User: The target is a helix-turn-helix domain protein from Weissella.

Target sequence: MYKRHLDLLAEDMKRFRRLHGYTLEDVGKITGLAKNSVYSIERNARTVLSVETIEVISKLFGMEPSVFYDKYVALYKVTDEEGTKKDQ

Starting antibody Fv, with heavy (HC) and light (LC) chains each numbered sequentially: VH: EVQLVQSGAEVKKPGASVKVSCKASGYTFTNIRFHWVRQAPGQGLEWIGGILPTIGRTFYRRKFQGRVTMTADTSTSTVYMELSSLRSEDTAVYYCARGSISGPQSLEYWGQGTLVTVSS VL: DVQVTQSPSSLSASVGDRVTITCRSSQSLVNLFGKYYLSWYLHKPGKAPQLLIYEASTRASGVPDRFSGSGSGTDFTLTISSLQPEDFATYYCQQVSSSLYTFGQGTKVEIK

Predicted structure:
Amino acid sequence: MYKRHLDLLAEDMKRFRRLHGYTLEDVGKITGLAKNSVYSIERNARTVLSVETIEVISKLFGMEPSVFYDKYVALYKVTDEEGTKKDQ
Amino acid sequence: EVQLVQSGAEVKKPGASVKVSCKASGYTFTNIRFHWVRQAPGQGLEWIGGILPTIGRTFYRRKFQGRVTMTADTSTSTVYMELSSLRSEDTAVYYCARGSISGPQSLEYWGQGTLVTVSS
Amino acid sequence: DVQVTQSPSSLSASVGDRVTITCRSSQSLVNLFGKYYLSWYLHKPGKAPQLLIYEASTRASGVPDRFSGSGSGTDFTLTISSLQPEDFATYYCQQVSSSLYTFGQGTKVEIK
């Protein structure tokens, strides 16, 4: 049974914006993402990121896409107590 | 190699404006900020503000808010800083600088500086 | 706004001396890689500032090994292990918070 660290991505998006003084609109303009998509990512409202989203956010962070994938996107094993209906 | 080349020295009277240019070469404009930093005689380095050229987003130190305007022309790879209502204490060397791709919170590339002298 | 304070304001040293300059910031800020937002610069009159150290401890390209940065949290140090004649300059630390860049007041290093 496996999950993604999208909670960590949500927090790091907010922290990135705070550190740089960007609005959601600024991030949208920089990445080409819709403002609502940026907001959804920061609210942890997504379970999957498109390849395009991975590419533009990793570039925004100055992070290699493989490092980004491993940190935020790659599946990690979840114990039975934590996530029993997600293993598919 | 990235190079930043600034416009020449300027002499201005109090109350005038000055516009300094900074042309970047060896570099395509990306989502990396350009900054303006000055040093008045006998003083330390003072950050004025910055611009993200690709979207025109600007950030100014409060002290300069209302007197400074930063712009960019992506077609010529040039950023500009205009400082208005000049005073004698604005006499300084003005530098443009760019952050690095690997460490964007540092100022890796610097222009040669532009002396602006404000005297009556 | 982050506040950044250097110590000392000036010092005199001889060629070959070990020189230590400290920088204290009012906030502890890290980037997404867990590195501190703290940089060191060298500045000589009539020349552009030169980046020496970024992310508290990483030497910039072409910077000699005698320059090193250390520290964590809010307290940071630039060390010159063996001062050379060309190291006569003013040194600045720099911090970033919310897009605002702040330089320390500078440390002037004078050769005896």

Advisor: All structures and binding effects here are computed predictions, not measurements.

User: What does HC Q105M do?

Advisor: HC Gln105, in CDR-H3, hydrogen-bonds to target His20. The mutation is predicted to boost binding greatly, and this becomes the working design. Methionine rests against target Leu19 and His20, and LC Val96 also reaches Leu19, although HC Asn31 loses its hydrogen bond to the target Ile30 backbone. Covering the exposed leucine with nonpolar side chains probably outweighs the lost hydrogen bonds.

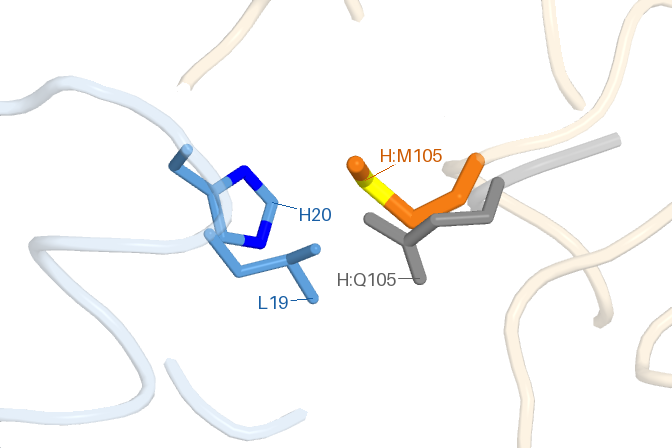
HC Q105M, with the old side chain in gray, the new one in orange, and target Leu19 and His20 in blue. In every panel, a dashed line is a polar contact in that particular model; the discussion ignores those that don't recur across predictions.

User: How about LC N31H/F33T?

Advisor: In CDR-L1, Asn31 grazes target Arg15, while Phe33 lies against target Asp12, Phe16, Phe61 and Met63. This design is a far poorer predicted binder. Histidine stays at the fringe of Arg15, and threonine makes no consistent contact. Taking the ring off a largely hydrophobic patch is the likely cost, though neither mutation is tested alone.

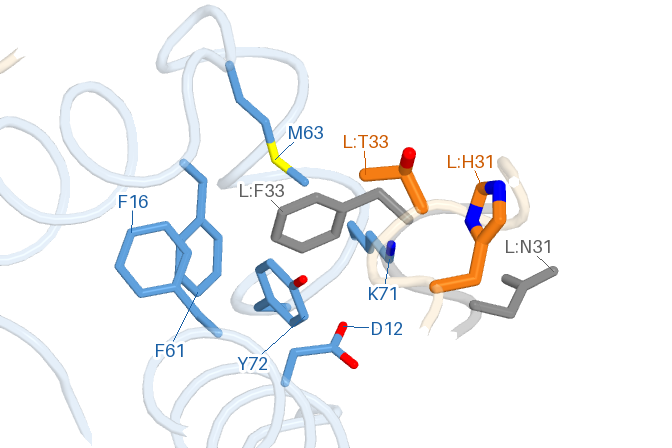
LC N31H/F33T with target Asp12, Phe16, Phe61 and Met63.

User: And HC I55T?

Advisor: HC Ile55, in CDR-H2, sits against Asp26, Lys29 and Ile30 on a target helix. Threonine is computed to be highly unfavorable. The complex has no reliable modeled arrangement, so the new contacts are unknown, but a smaller, more polar side chain may cover this helix poorly.

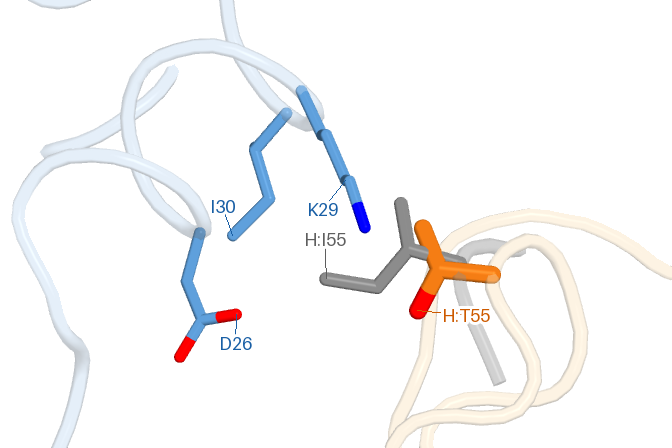
HC I55T overlaid on the working design's pose, with target Asp26, Lys29 and Ile30.

User: What happens with LC S98A/S99N?

Advisor: In CDR-L3, Ser98 lightly contacts target Arg18, Leu19 and Gly21, and Ser99 shares a backbone-to-backbone hydrogen bond with Leu19. The pair is inferior by the score. Both new residues only skim the target, and that bond disappears. Since it involves main-chain atoms, its loss may reflect a shift in the loop.

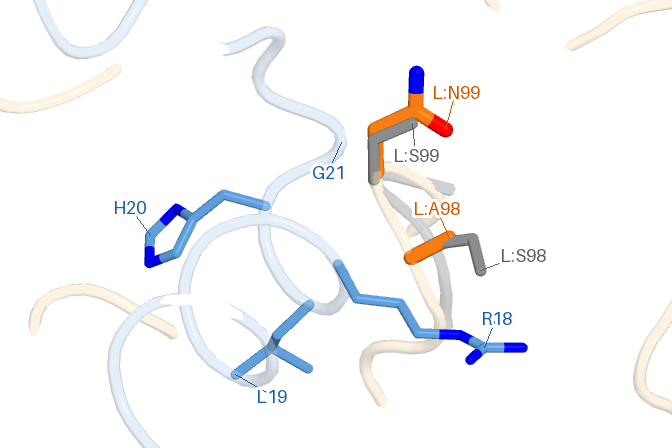
LC S98A/S99N beside target Arg18, Leu19, His20 and Gly21.

User: What about HC M105F?

Advisor: HC Met105 covers target Leu19 and His20. Predicted binding is essentially unchanged, so the working design keeps methionine. Phenylalanine touches the same residues, suggesting that either a flexible chain or an aromatic ring can supply the nonpolar surface here.

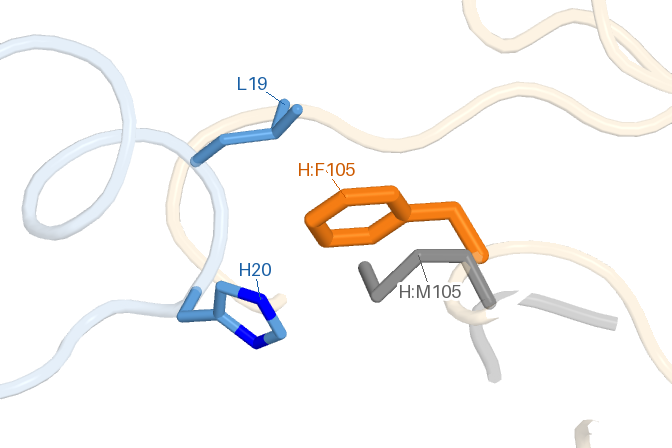
HC M105F beside target Leu19 and His20.

User: How does LC L32F fare?

Advisor: LC Leu32, in CDR-L1, nestles against the target helix at Asp12, Arg15 and Phe16. The design is expected to be a much weaker binder. Phenylalanine keeps Arg15 and Phe16 but trades Asp12 for Leu19, which loses its contact with LC Val96. The larger ring plausibly fits the site badly and disturbs nearby packing.

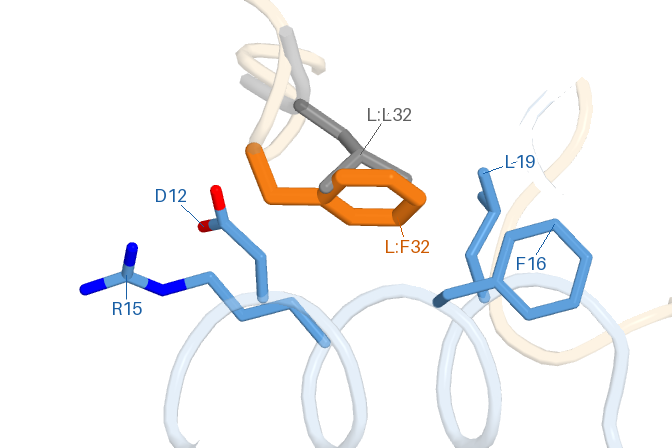
LC L32F with target Asp12, Arg15, Phe16 and Leu19.

User: What comes of HC L52Q with LC S98Y?

Advisor: HC Leu52, in CDR-H2, leans on target Tyr22 and Ile30, while LC Ser98 brushes target Arg18, Leu19 and Gly21. Together the mutations are predicted to diminish binding. Tyrosine settles against Arg18, but glutamine leaves Ile30 and scarcely reaches Tyr22. The lost hydrophobic contact may outweigh the gain, though the two effects cannot be separated.

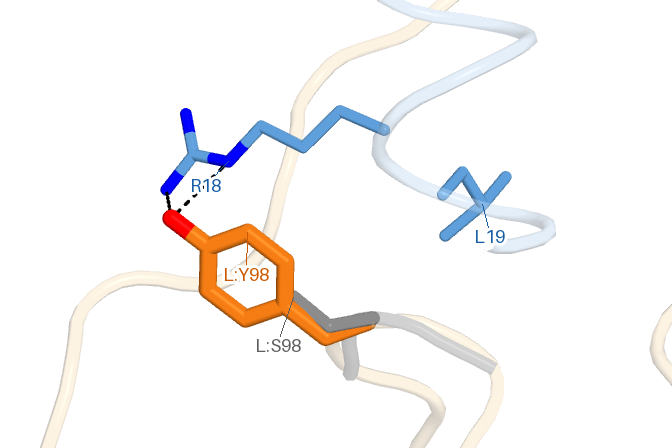
LC S98Y beside target Arg18 and Leu19.

User: And HC I55Y?

Advisor: This replaces the isoleucine lying against target Asp26, Lys29 and Ile30. By the score, the design is far inferior, and no dependable pose emerges. Tyrosine may be too bulky. Taken with the threonine result, this suggests a site that is particular about both size and polarity.

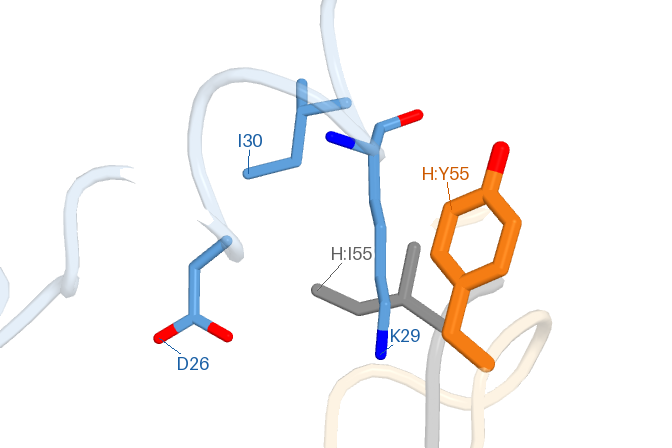
HC I55Y overlaid on the working design's pose, with target Asp26, Lys29 and Ile30.

User: What does HC R57G do?

Advisor: HC Arg57, in CDR-H2, lies against target Asp26, forms a salt bridge with it, and hydrogen-bonds to the target Gly21 backbone. Glycine is predicted to diminish binding sharply. The binder's placement becomes uncertain, probably because glycine has no side chain to supply any of these interactions and may also loosen the loop.

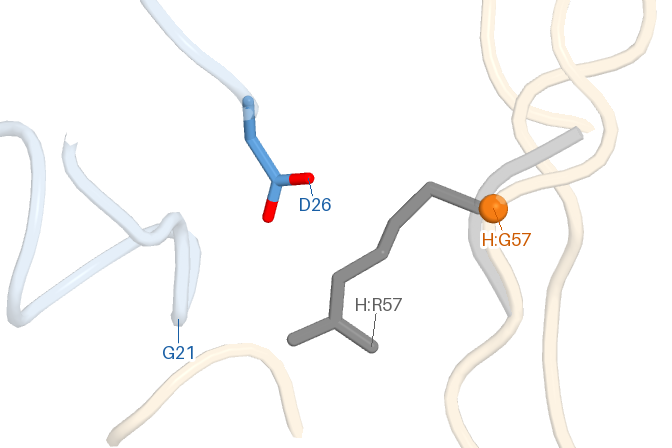
HC R57G overlaid on the working design's pose, with target Gly21 and Asp26.

User: How about HC R33M/L52W?

Advisor: HC Arg33, in CDR-H1, donates a hydrogen bond to the target His20 backbone, and HC Leu52 contacts target Tyr22 and Ile30. The result is a much poorer predicted binder, with no trustworthy pose. Methionine's side chain cannot donate that bond, and tryptophan may crowd its neighbors, so either or both could be responsible.

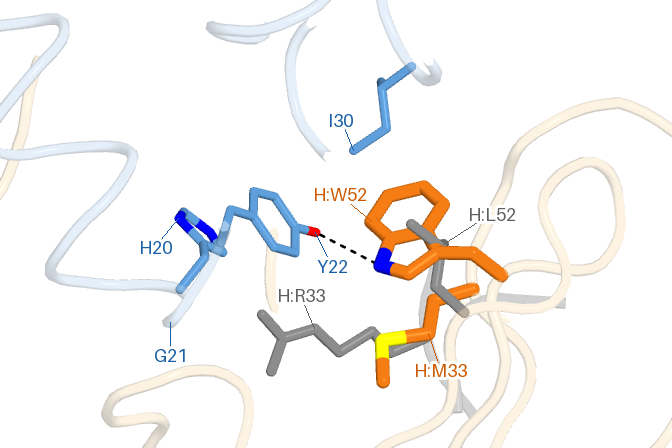
HC R33M/L52W with target His20, Gly21, Tyr22 and Ile30.

User: What about HC R33K?

Advisor: Here only the arginine bonded to the target His20 backbone changes. Lysine is computed to be favorable and joins HC Met105 in the working design. It preserves the hydrogen bond and adds contact with target Tyr22. Its slimmer tip may fit beside the ring more easily while retaining the positive charge.

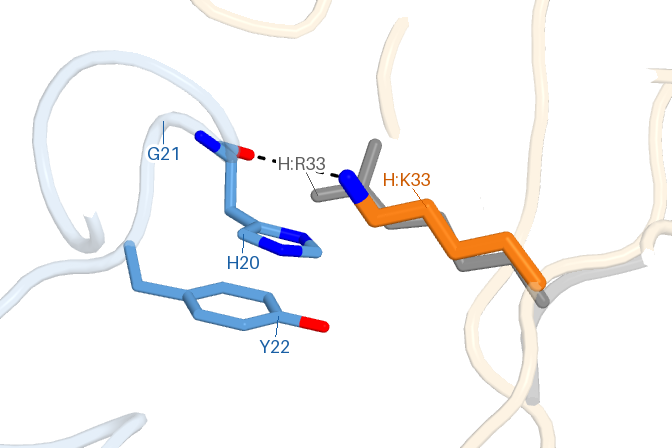
HC R33K beside target His20, Gly21 and Tyr22.

User: How does HC L52N/M105F compare?

Advisor: HC Leu52 touches target Tyr22 and Ile30, and HC Met105 touches target Leu19 and His20. The design is about level by the score, so neither mutation is kept. Asparagine hydrogen-bonds to Tyr22, and phenylalanine retains methionine's partners. HC Lys33, LC Val30 and LC Leu32 gain packing against target His20, Arg15 and Leu19, respectively. These additions may offset the loss of the leucine's contacts.

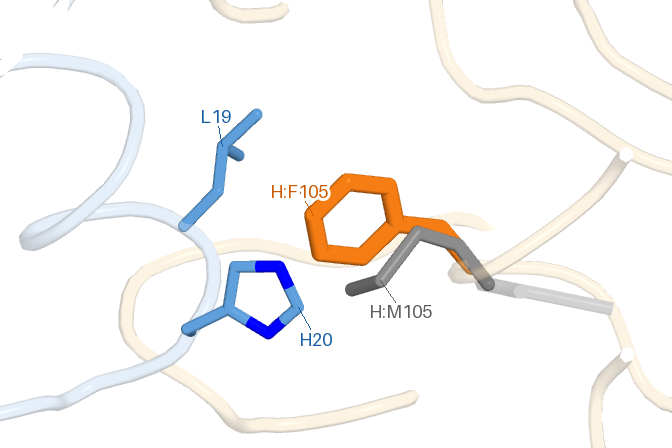
HC M105F with target Leu19 and His20.

User: And HC R57L?

Advisor: The arginine links the target Gly21 backbone and Asp26 side chain. With leucine, the design is expected to be a far weaker binder, and it cannot be placed reliably. As glycine fares similarly, nonpolar bulk seems no substitute for arginine's charge, reach and hydrogen bonding.

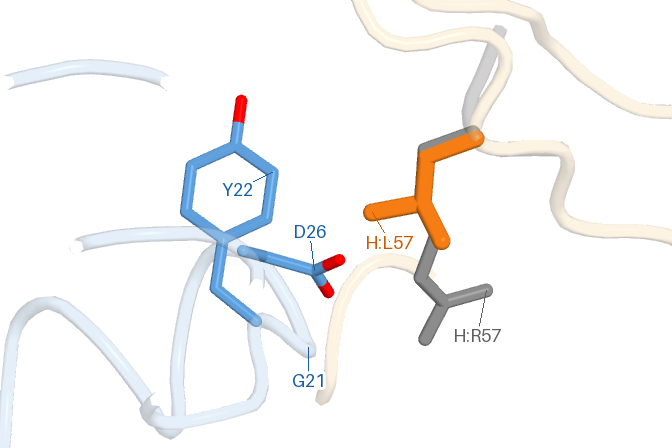
HC R57L overlaid on the working design's pose, with target Gly21, Tyr22 and Asp26.

User: What happens with HC L52M and LC L32K?

Advisor: HC Leu52 meets target Tyr22 and Ile30, and LC Leu32 meets target Asp12, Arg15 and Phe16. The combination is computed to be strongly unfavorable, leaving no credible pose to explain it. Lysine's charge might sit poorly beside Arg15 and Phe16, but the methionine could also contribute.

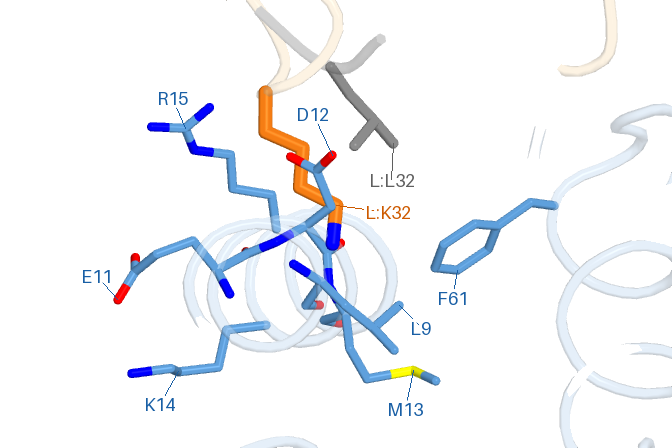
LC L32K overlaid on the working design's pose, with target residues including Asp12, Arg15 and Phe61.

User: What about HC I55D with LC Y37V?

Advisor: HC Ile55 rests on target Asp26, Lys29 and Ile30, and LC Tyr37, in CDR-L1, rests on target Leu19. This pair is predicted to diminish binding greatly, and its geometry is unresolved. Aspartate could repel Asp26, while valine may be too short to reach Leu19.

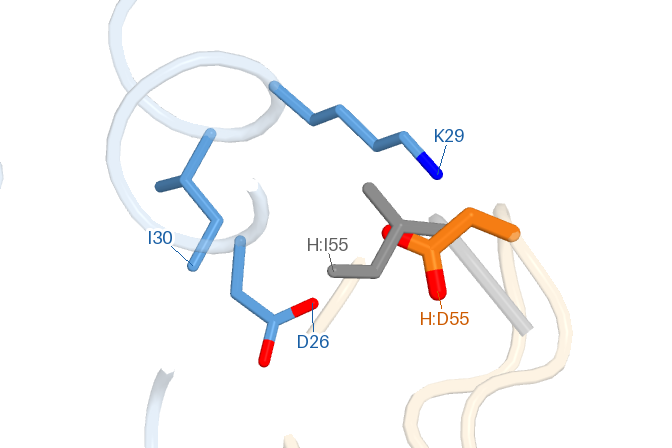
HC I55D overlaid on the working design's pose, with target Asp26, Lys29 and Ile30.

User: How does LC L32W fare?

Advisor: The leucine contacts target Asp12, Arg15 and Phe16. Tryptophan gives a poorer predicted binder. It spreads across target Arg15, Phe16, Leu19 and Phe61, and LC Ser99 gains contact with target His20. As with phenylalanine, however, the Asp12 contact goes and LC Val96 leaves Leu19, suggesting that fit matters more here than size.

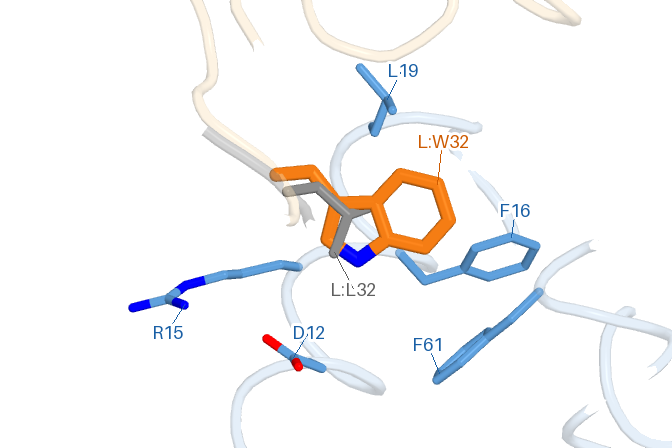
LC L32W with target Asp12, Arg15, Phe16, Leu19 and Phe61.

User: And LC N31K/S99G?

Advisor: LC Asn31 just reaches target Arg15, and the LC Ser99 backbone bonds to that of target Leu19. This design is superior by the score and becomes the working design. Lysine still only grazes Arg15, but glycine makes backbone hydrogen bonds with target Leu19 and His20. LC Ser98 adds a backbone bond to Leu19, and LC Val30 gains contact with target Arg18 and Leu19, while LC Val96 loses Leu19. Glycine's flexibility may let CDR-L3 approach more closely, though neither mutation can be credited alone.

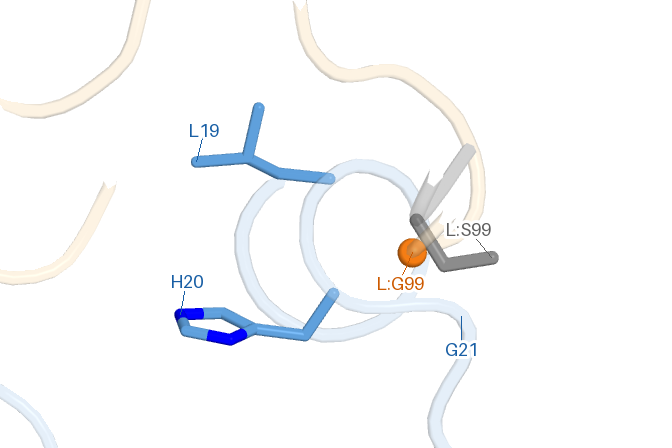
LC S99G beside target Leu19, His20 and Gly21.

User: Which design ranks highest overall?

Advisor: The one carrying HC R33K/Q105M and LC N31K/S99G, which is expected to be a much stronger binder than the starting design.

Its sequence: VH: EVQLVQSGAEVKKPGASVKVSCKASGYTFTNIKFHWVRQAPGQGLEWIGGILPTIGRTFYRRKFQGRVTMTADTSTSTVYMELSSLRSEDTAVYYCARGSISGPMSLEYWGQGTLVTVSS VL: DVQVTQSPSSLSASVGDRVTITCRSSQSLVKLFGKYYLSWYLHKPGKAPQLLIYEASTRASGVPDRFSGSGSGTDFTLTISSLQPEDFATYYCQQVSSGLYTFGQGTKVEIK

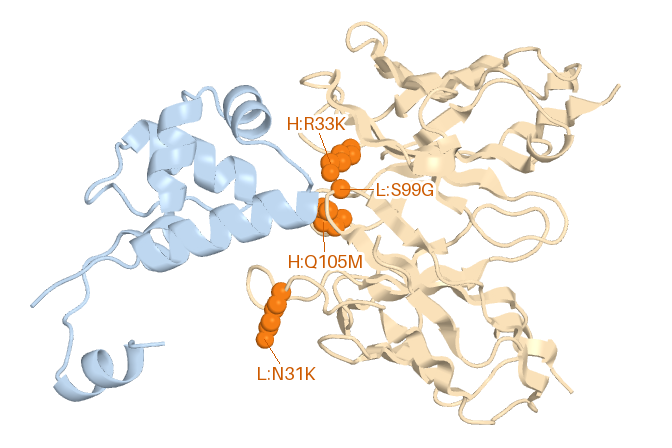
The whole final complex, with the target in pale blue, the binder in pale orange, and side chains that differ from the start as orange spheres.

User: What does this target want from a binder?

Advisor: The predictions favor nonpolar cover for target Leu19 and His20, together with hydrogen bonds to the backbone where that helix ends. Methionine or phenylalanine at HC 105 supplies the cover, alongside LC Tyr37. Lysine at HC 33 and the main chain of LC 98 and 99 supply the bonds, with LC Gly99 favored in combination with LC Lys31.

Around target Asp26 and Ile30, they favor positively charged HC Arg57 and branched, nonpolar HC Ile55. Leucine suits HC 52, though asparagine is tolerated alongside HC Phe105. At the patch around target Phe16, Phe61 and Met63, they favor keeping LC Leu32 and, on the evidence of a paired mutation, aromatic LC Phe33.

They disfavor glycine or leucine at HC 57, polar or bulky replacements at HC 55, and aromatic rings at LC 32, even when the larger side chain reaches more of the target.